A nanobody on the helical surface of FliS

The surface covered by this nanobody is a patch of helices on the flagellar secretion chaperone FliS from Litorivicinus lipolyticus, where nonpolar side chains lie among charged ones. All structures and binding effects described here are computed, not measured.

Target sequence: MTQTNDSGVAHVTGTLAAKAYSNVNVSSQSGASKSRLILMLLDGALARMGAGEAAIQRKDFEAKATNLTRAMDITLALKASLDMESGGKLARNLKNVYDFVERTLLLVIARNDLEKLAQCRLHLNTIREGWVTVVDSELNPG

Starting nanobody: QVQLVETGGGLVQPGGSLRLSCTASGFDFSLSAMTWYRQAPGKQRELVAVISPSGFITNYTDSVRGRFTISRDNTKNMVYLQMNSLKPEDTAVYYCNVQETPSWGQGTQVTVSS

Predicted structure:
């Protein structure tokens, strides 16, 4: 399991997204949708990977470990929230990408491998772009 | 002071098993990713396995995947390497390490007789 093809996460619809994360609950008091919560987590993980990249470049290994471990924790939360029973092919494909990202970030921490970190960011950004479309559709139904 | 003590090495026949242990002190063990490396004579030290602080995420070099298992016990500050289906090319001195420091222990010798 050294590489994951992320083509199965590039075309996310609102129906598929809802099924992949059917067990996620959001407080009505927050005003946030389930899709927006997932997007915020994806943005958080990507921001942490960016901070980790900058830390590696300046040789700040404490900041590298802190930021990349946080990115791993966010990715684990995204994976743990998947509905593997009813989420269908999208849930399985998302799990495979999250598994790849988690294992690869661990190698980035061990080897300061910026190329592998860029691969993690690319895969997660592909998922993020799909969720942006879902969130935009929720705001502009029609 | 970071201290890393590796144990459990020895002589084993091909196909056999060994379990290596690493006792770690001098840092926040439960907050650190831990790594096993090995160094065969005349070769550079190479990564074998790595484990996340929580123990839930692991990775391996391709030559040991499916045969070796890294694990940890955060209550004992211990890291382990279960080595199954050993091959002569696994012969090396094995070291554990923590990614925030370049400190190394003495390692433990693993010899797989042909």
């Amino acid at each position: 399991m050294t590489q994951t093809n992320d083509s199965g996460v590039a075309h996310v619809t609102g129906t598929l997204a809802a099924k992949a994360y059917s067990n996620v609950n959001v407080s009505s008091q927050s005003g946030a949708s389930k899709s927006r919560l997932i997007l915020m987590l994806l943005d958080g993980a990507l921001a942490r990977m960016g901070a980790g990249e900058a830390a590696i470049q300046r040789k700040d290994f404490e900041a590298k470990a802190t930021n990349l471990t946080r990115a791993m924790d966010i990715t684990l939360a995204l994976k743990a929230s998947l509905d593997m029973e009813s989420g269908g092919k999208l849930a399985r494909n998302l799990k495979n990408v999250y598994d790849f990202v988690e294992r690869t970030l661990l190698l980035v921490i061990a080897r300061n491998d910026l190329e592998k970190l860029a691969q993690c960011r690319l895969h997660l950004n592909t998922i993020r772009e799909g969720w942006v479309t879902v969130v935009d559709s929720e705001l502009n139904p029609g | 002071q970071v201290q890393l003590v590796e144990t459990g090495g020895g002589l084993v026949q091909p196909g056999g098993s060994l379990r290596l242990s690493c006792t770690a002190s001098g840092f926040d063990f439960s907050l650190s990713a831990m790594t096993w490396y090995r160094q065969a004579p005349g070769k550079q030290r190479e990564l074998v396995a790595v484990i996340s602080p929580s123990g839930f995420i692991t990775n391996y070099t391709d030559s040991v995947r499916g045969r070796f298992t890294i694990s940890r016990d955060n209550t004992k500050n211990m890291v382990y390497l279960q080595m199954n289906s050993l091959k002569p090319e696994d012969t090396a001195v094995y070291y554990c390490n923590v990614q925030e420091t370049p400190s190394w222990g003495q390692g433990t010798q693993v010899t797989v007789s042909s």

Residues are numbered sequentially along each chain, not by an antibody scheme. At the outset, the binder's CDR2 residues V50, S52 and I57 gather around target L106, with I57 also reaching M72, E102 and R103. Binder N59 hydrogen-bonds to the backbone of target R103 and rests on L107. In CDR3, Q99 meets target I109 and A110, while framework L47 lies against target R111. Each variant is made from the parent, the best design so far, and compared with it.

The V50G variant is predicted to be a far worse binder than the parent. Valine in this CDR2 position rests against target L106, whereas the glycine variant finds no reliable docking arrangement. Removing the side chain probably leaves a gap beside the leucine and makes the binder's backbone more flexible.

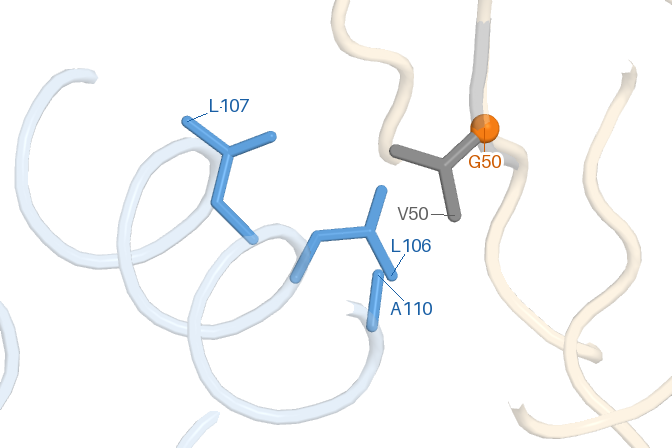
V50G laid onto the parent's pose near target L106, L107 and A110, with the old side chain gray, the new residue orange and target residues blue. Throughout, dashed lines are the polar contacts of just the one model drawn; a bond that most other predictions lack is treated as absent in the text.

Together, V50I and T58S render the binder stickier toward the target in the model. I50 lies against target L106 as valine did, and S58, like threonine, only grazes target R103 and L106. Isoleucine keeps valine's branched shape and adds a carbon, which may fill the space better, but the two effects cannot be separated. Both substitutions pass into the new parent.

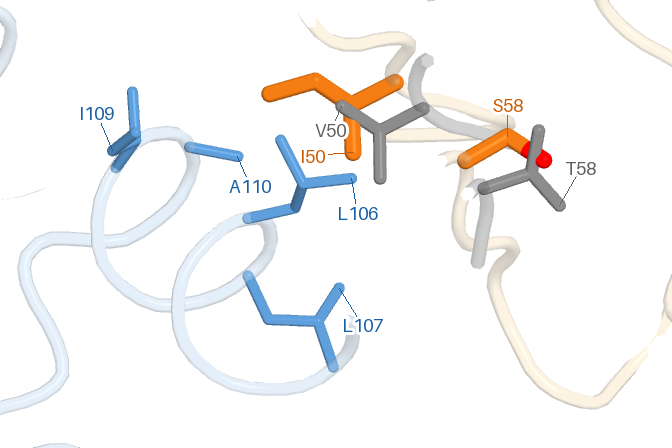
V50I and T58S, with target L106, L107, I109 and A110.

The modeled complex suggests that I50F greatly loosens binding. The fit of isoleucine against target L106 gives way to an uncertain placement of the whole binder. Phenylalanine is also hydrophobic, so the likely difficulty is a broad, rigid ring in a space suited to a smaller side chain.

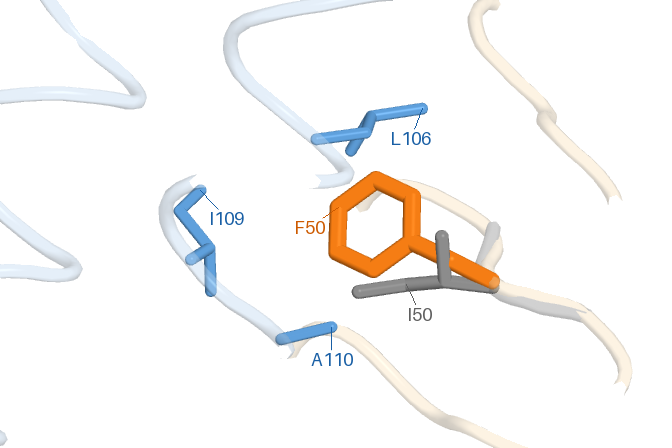
I50F laid onto the parent's pose, with target L106, I109 and A110.

With I57Y and N59W, predicted affinity falls sharply. In the parent, I57 lies across target E102, R103 and L106, and N59 bonds to the R103 backbone while touching R103 and L107. The variant has no dependable pose. Two large aromatic groups may crowd this part of CDR2 away from the helix, though either alone could be responsible.

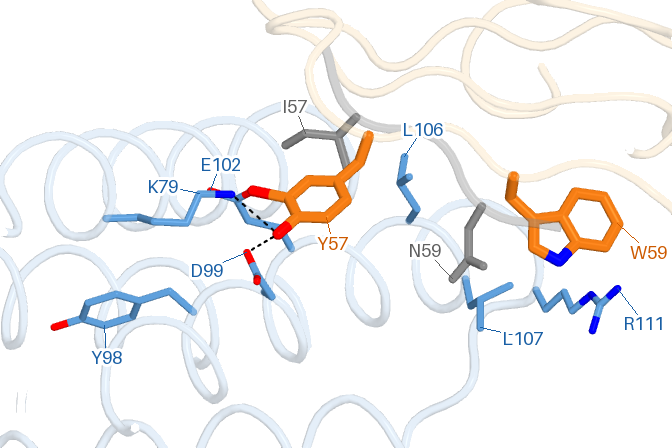
I57Y and N59W, with target K79, Y98, D99, E102, L106, L107 and R111.

Relative to the parent, S58L makes the predicted interaction weaker. Serine and leucine both merely brush target R103 and L106, so the contacts do not explain the loss. The added hydrophobic bulk finds no new partner on the target, and S58 stays.

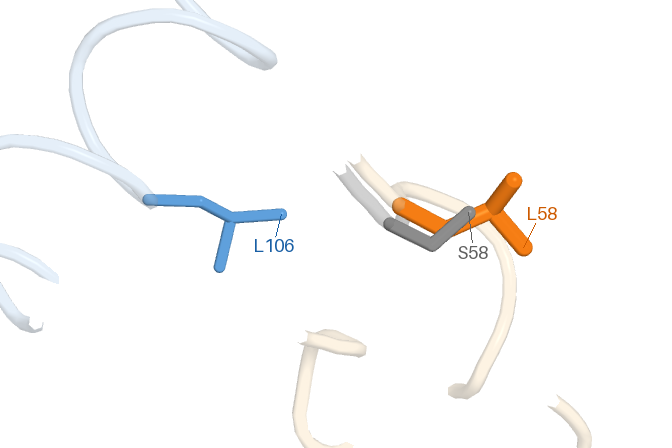
S58L, with target L106.

The variant carrying I50L and S52H is computed to be a much poorer binder. The parent's I50 sits on target L106 and its S52 lightly touches target M72 and L106, but the variant cannot be placed with confidence. Leucine shifts the branch point of the side chain, and histidine puts a ring where there was a small hydroxyl group. Either might disturb the fit around L106.

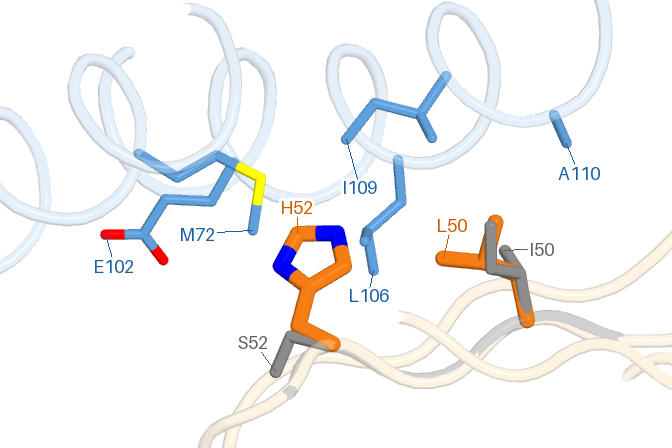
I50L and S52H laid onto the parent's pose, with target M72, E102, L106, I109 and A110.

In CDR3, E100P renders the binder far stickier toward the target by prediction. The glutamate only skims target A65, whereas proline settles against target F61 and E62. Its compact, nonpolar ring suits an aromatic neighbor and may steady the loop, and the substitution also removes a negative charge near E62. P100 is carried forward in the new parent.

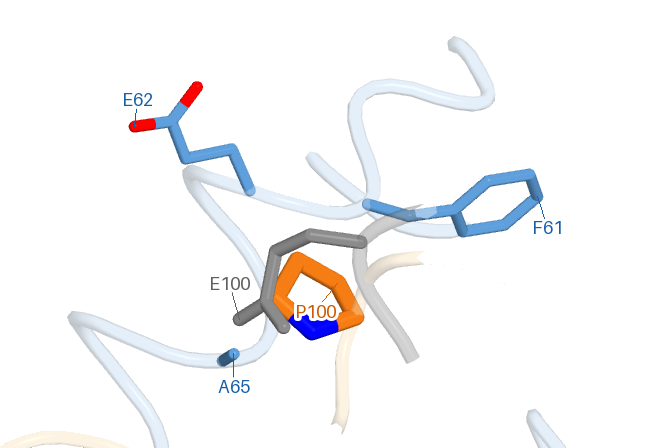
E100P, with target F61, E62 and A65.

Modeling suggests that S58R with N59K loosens binding severely. S58 sits at the margin of the contact and N59 bonds to the backbone of target R103; with both replaced, no trustworthy pose emerges. Two long, positive side chains may be repelled by that arginine, and lysine is a poor geometric match for asparagine's short amide. Their separate contributions are unknown.

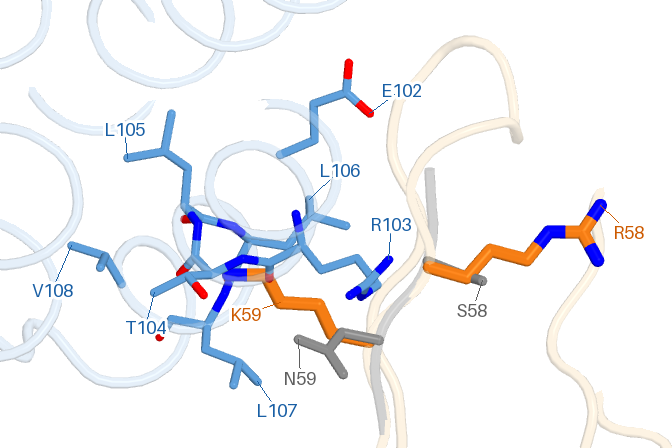
N59K and S58R laid onto the parent's pose, with target E102 through V108.

With P100K, the binder's expected affinity falls. Proline's close fit against target F61 and E62 is reduced to glancing contact with E62 and A65, and a new contact between binder I50 and target I109 does not make up the difference. Lysine could in principle pair with E62, yet proline outperforms both charged residues tried here. This suggests that shape and rigidity matter more than charge.

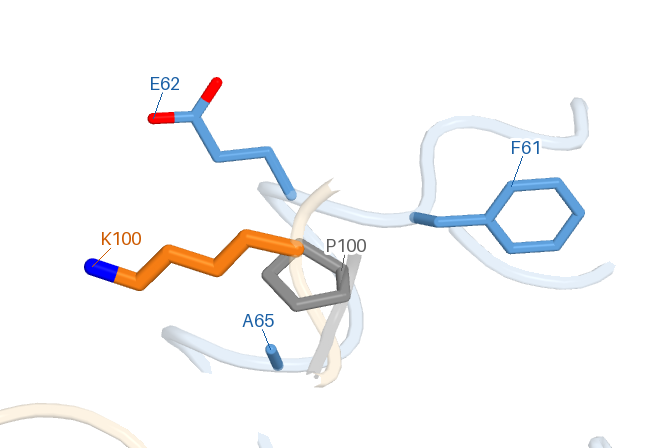
P100K, with target F61, E62 and A65.

Compared with the parent, P53M and N59Y make the modeled interaction much weaker. The parent's P53 rests on target T69 and its N59 engages target R103 and L107, while the variant's position is unresolved. Methionine may relax the CDR2 turn, and tyrosine is probably too long to reproduce the backbone hydrogen bond. The pair does not reveal which matters more.

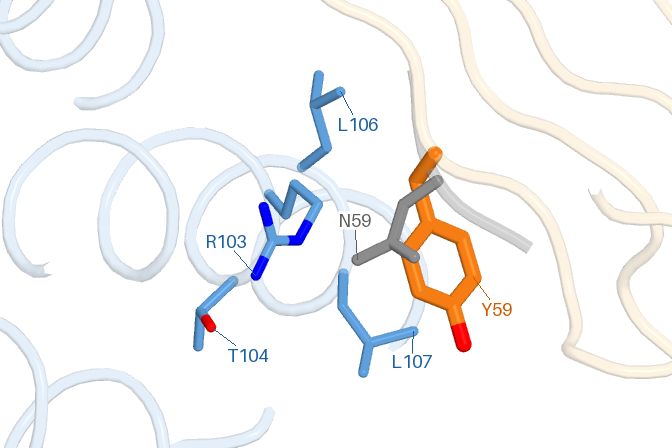
N59Y, with target R103, T104, L106 and L107.

The N59L variant is predicted to bind far worse than the parent. It too lacks a convincing pose, and here position 59 changes alone. Leucine is close to asparagine in size and might seem a good neighbor for target L107, but its side chain cannot hydrogen-bond to the backbone of target R103. The polar amide therefore appears essential, consistent with the losses in the paired variants containing tryptophan, lysine or tyrosine here.

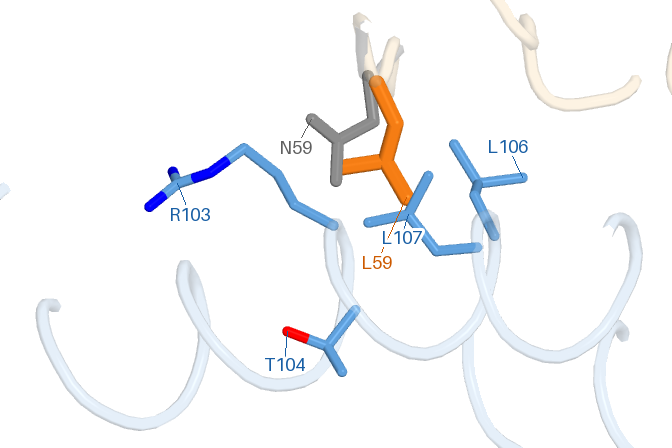
N59L laid onto the parent's pose, with target R103, T104, L106 and L107.

F56Y leaves the binder about as sticky as the parent in the calculation. Phenylalanine at this CDR2 position has only a fleeting contact with target L76, and tyrosine lies against it more fully. A closer contact need not bring a net gain, perhaps because the added hydroxyl offers little to a leucine. The parent keeps F56.

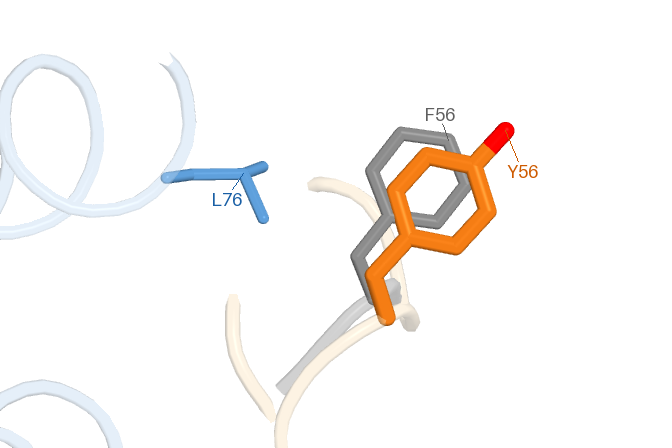
F56Y, with target L76.

The modeled complex suggests that I51L loosens binding. Either side chain makes only marginal contact with target L106, but nearby binder P53 loses its hold on target T69. The effect may thus be indirect, with I51 supporting the shape of CDR2 in a way that its isomer does not.

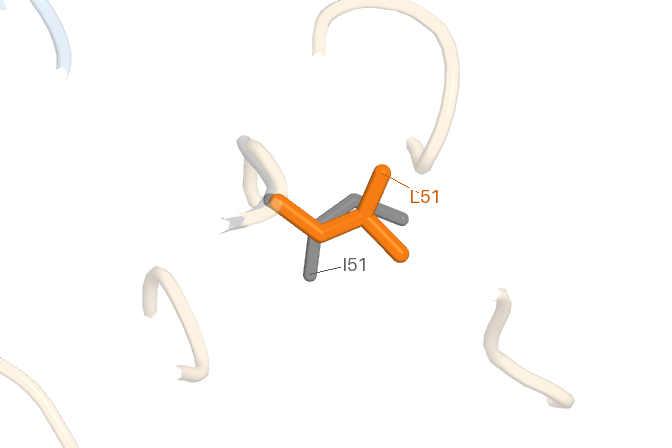
I51L, with no target residue close enough to be drawn.

With P102V in the binder's CDR3, predicted affinity rises. Neither proline nor valine makes lasting contact with the target, so the interface offers no direct explanation. Releasing proline's backbone constraint might let the loop settle more favorably, but that is conjecture. V102 joins the parent.

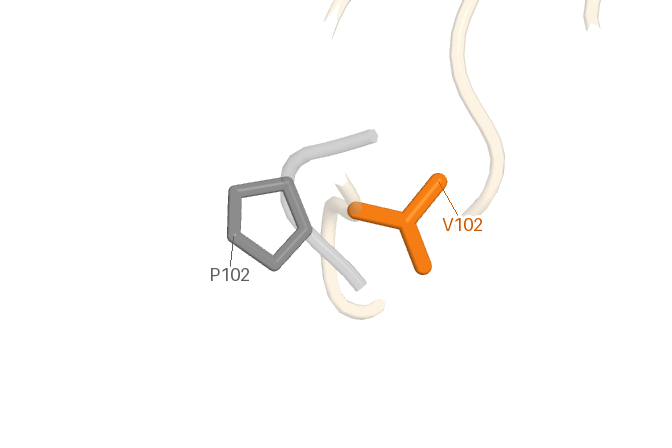
P102V, with no target residue close enough to be drawn.

Relative to the parent, I57T and S58D make the computed interaction far weaker. I57 spans target E102, R103 and L106, with S58 at the fringe, whereas the variant has no well-defined docking position. Threonine offers less nonpolar surface, and aspartate brings a negative charge into the neighborhood of target E102. Either or both could account for the loss.

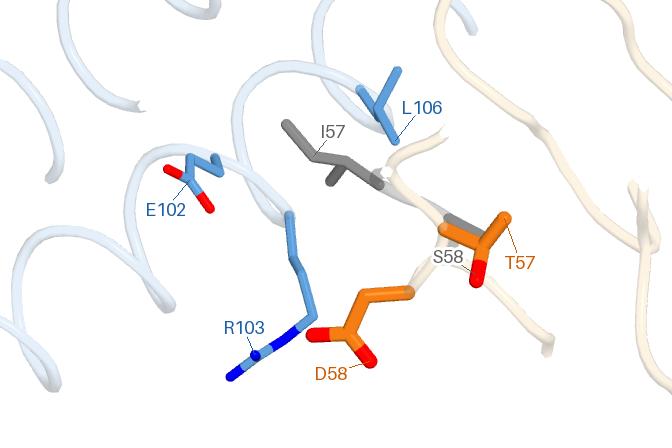
I57T and S58D laid onto the parent's pose, with target E102, R103 and L106.

The variant combining I50L and I51H is expected to be a much worse binder. In the parent, I50 presses on target L106 and I51 just reaches it; after substitution, no pose is reliable. Both variants containing L50 fare badly, which casts suspicion on leucine, but each also introduces a histidine. Position 51 is already sensitive to a milder change, so H51 could be the cause here.

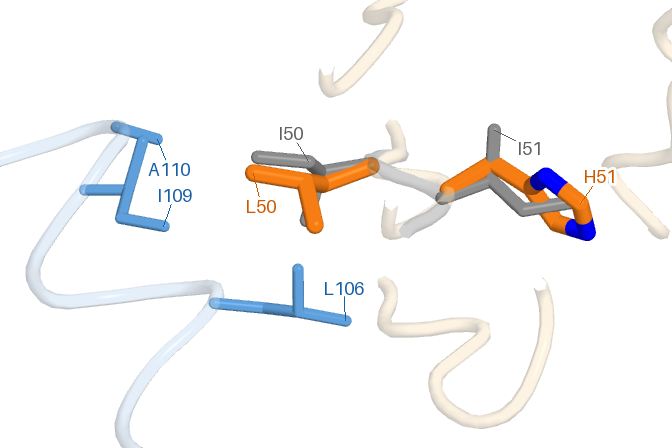
I50L and I51H laid onto the parent's pose, with target L106, I109 and A110.

P53S and P100H together render the binder far less sticky in the model. The parent's prolines meet target T69 from CDR2 and target F61 and E62 from CDR3, and without them the complex is poorly defined. Both loops may lose stiffness as well as nonpolar contact, although neither substitution is tested alone.

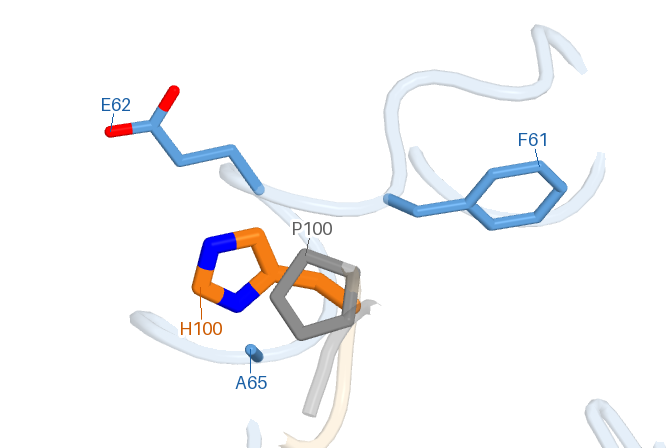
P100H, with target F61, E62 and A65.

The best design overall carries V50I, T58S, E100P and P102V. It has a confidently modeled interface and is predicted to bind far better than the starting nanobody.

Final sequence: QVQLVETGGGLVQPGGSLRLSCTASGFDFSLSAMTWYRQAPGKQRELVAIISPSGFISNYTDSVRGRFTISRDNTKNMVYLQMNSLKPEDTAVYYCNVQPTVSWGQGTQVTVSS

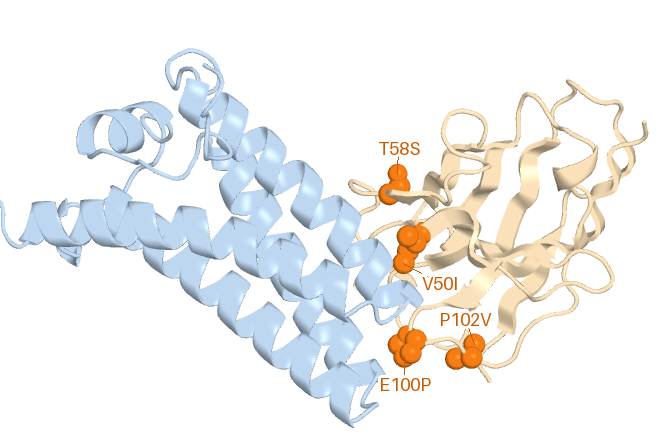
The whole final complex, with the target pale blue, the binder pale orange and side chains that differ from the start as orange spheres.

On this target, the predictions favor medium-sized, branched hydrophobic side chains around L106, supplied by binder I50 and I57, and an asparagine at binder position 59 to hydrogen-bond with the backbone of target R103. They favor proline at binder position 100, against target F61 and E62. Binder P53 on target T69, Q99 on target I109 and L47 on target A110 complete the interface, though none is tested alone. Among binder residues with little direct contact, isoleucine is preferred at 51, serine over leucine at 58 and valine over proline at 102, while position 56 accepts phenylalanine or tyrosine.

The predictions disfavor glycine or phenylalanine at binder position 50, loss of the amide at 59 and a charged side chain in place of P100. Less specifically, because the evidence comes from paired substitutions, they argue against adding bulky rings or charges to the stretch of CDR2 that faces target E102, R103 and L106.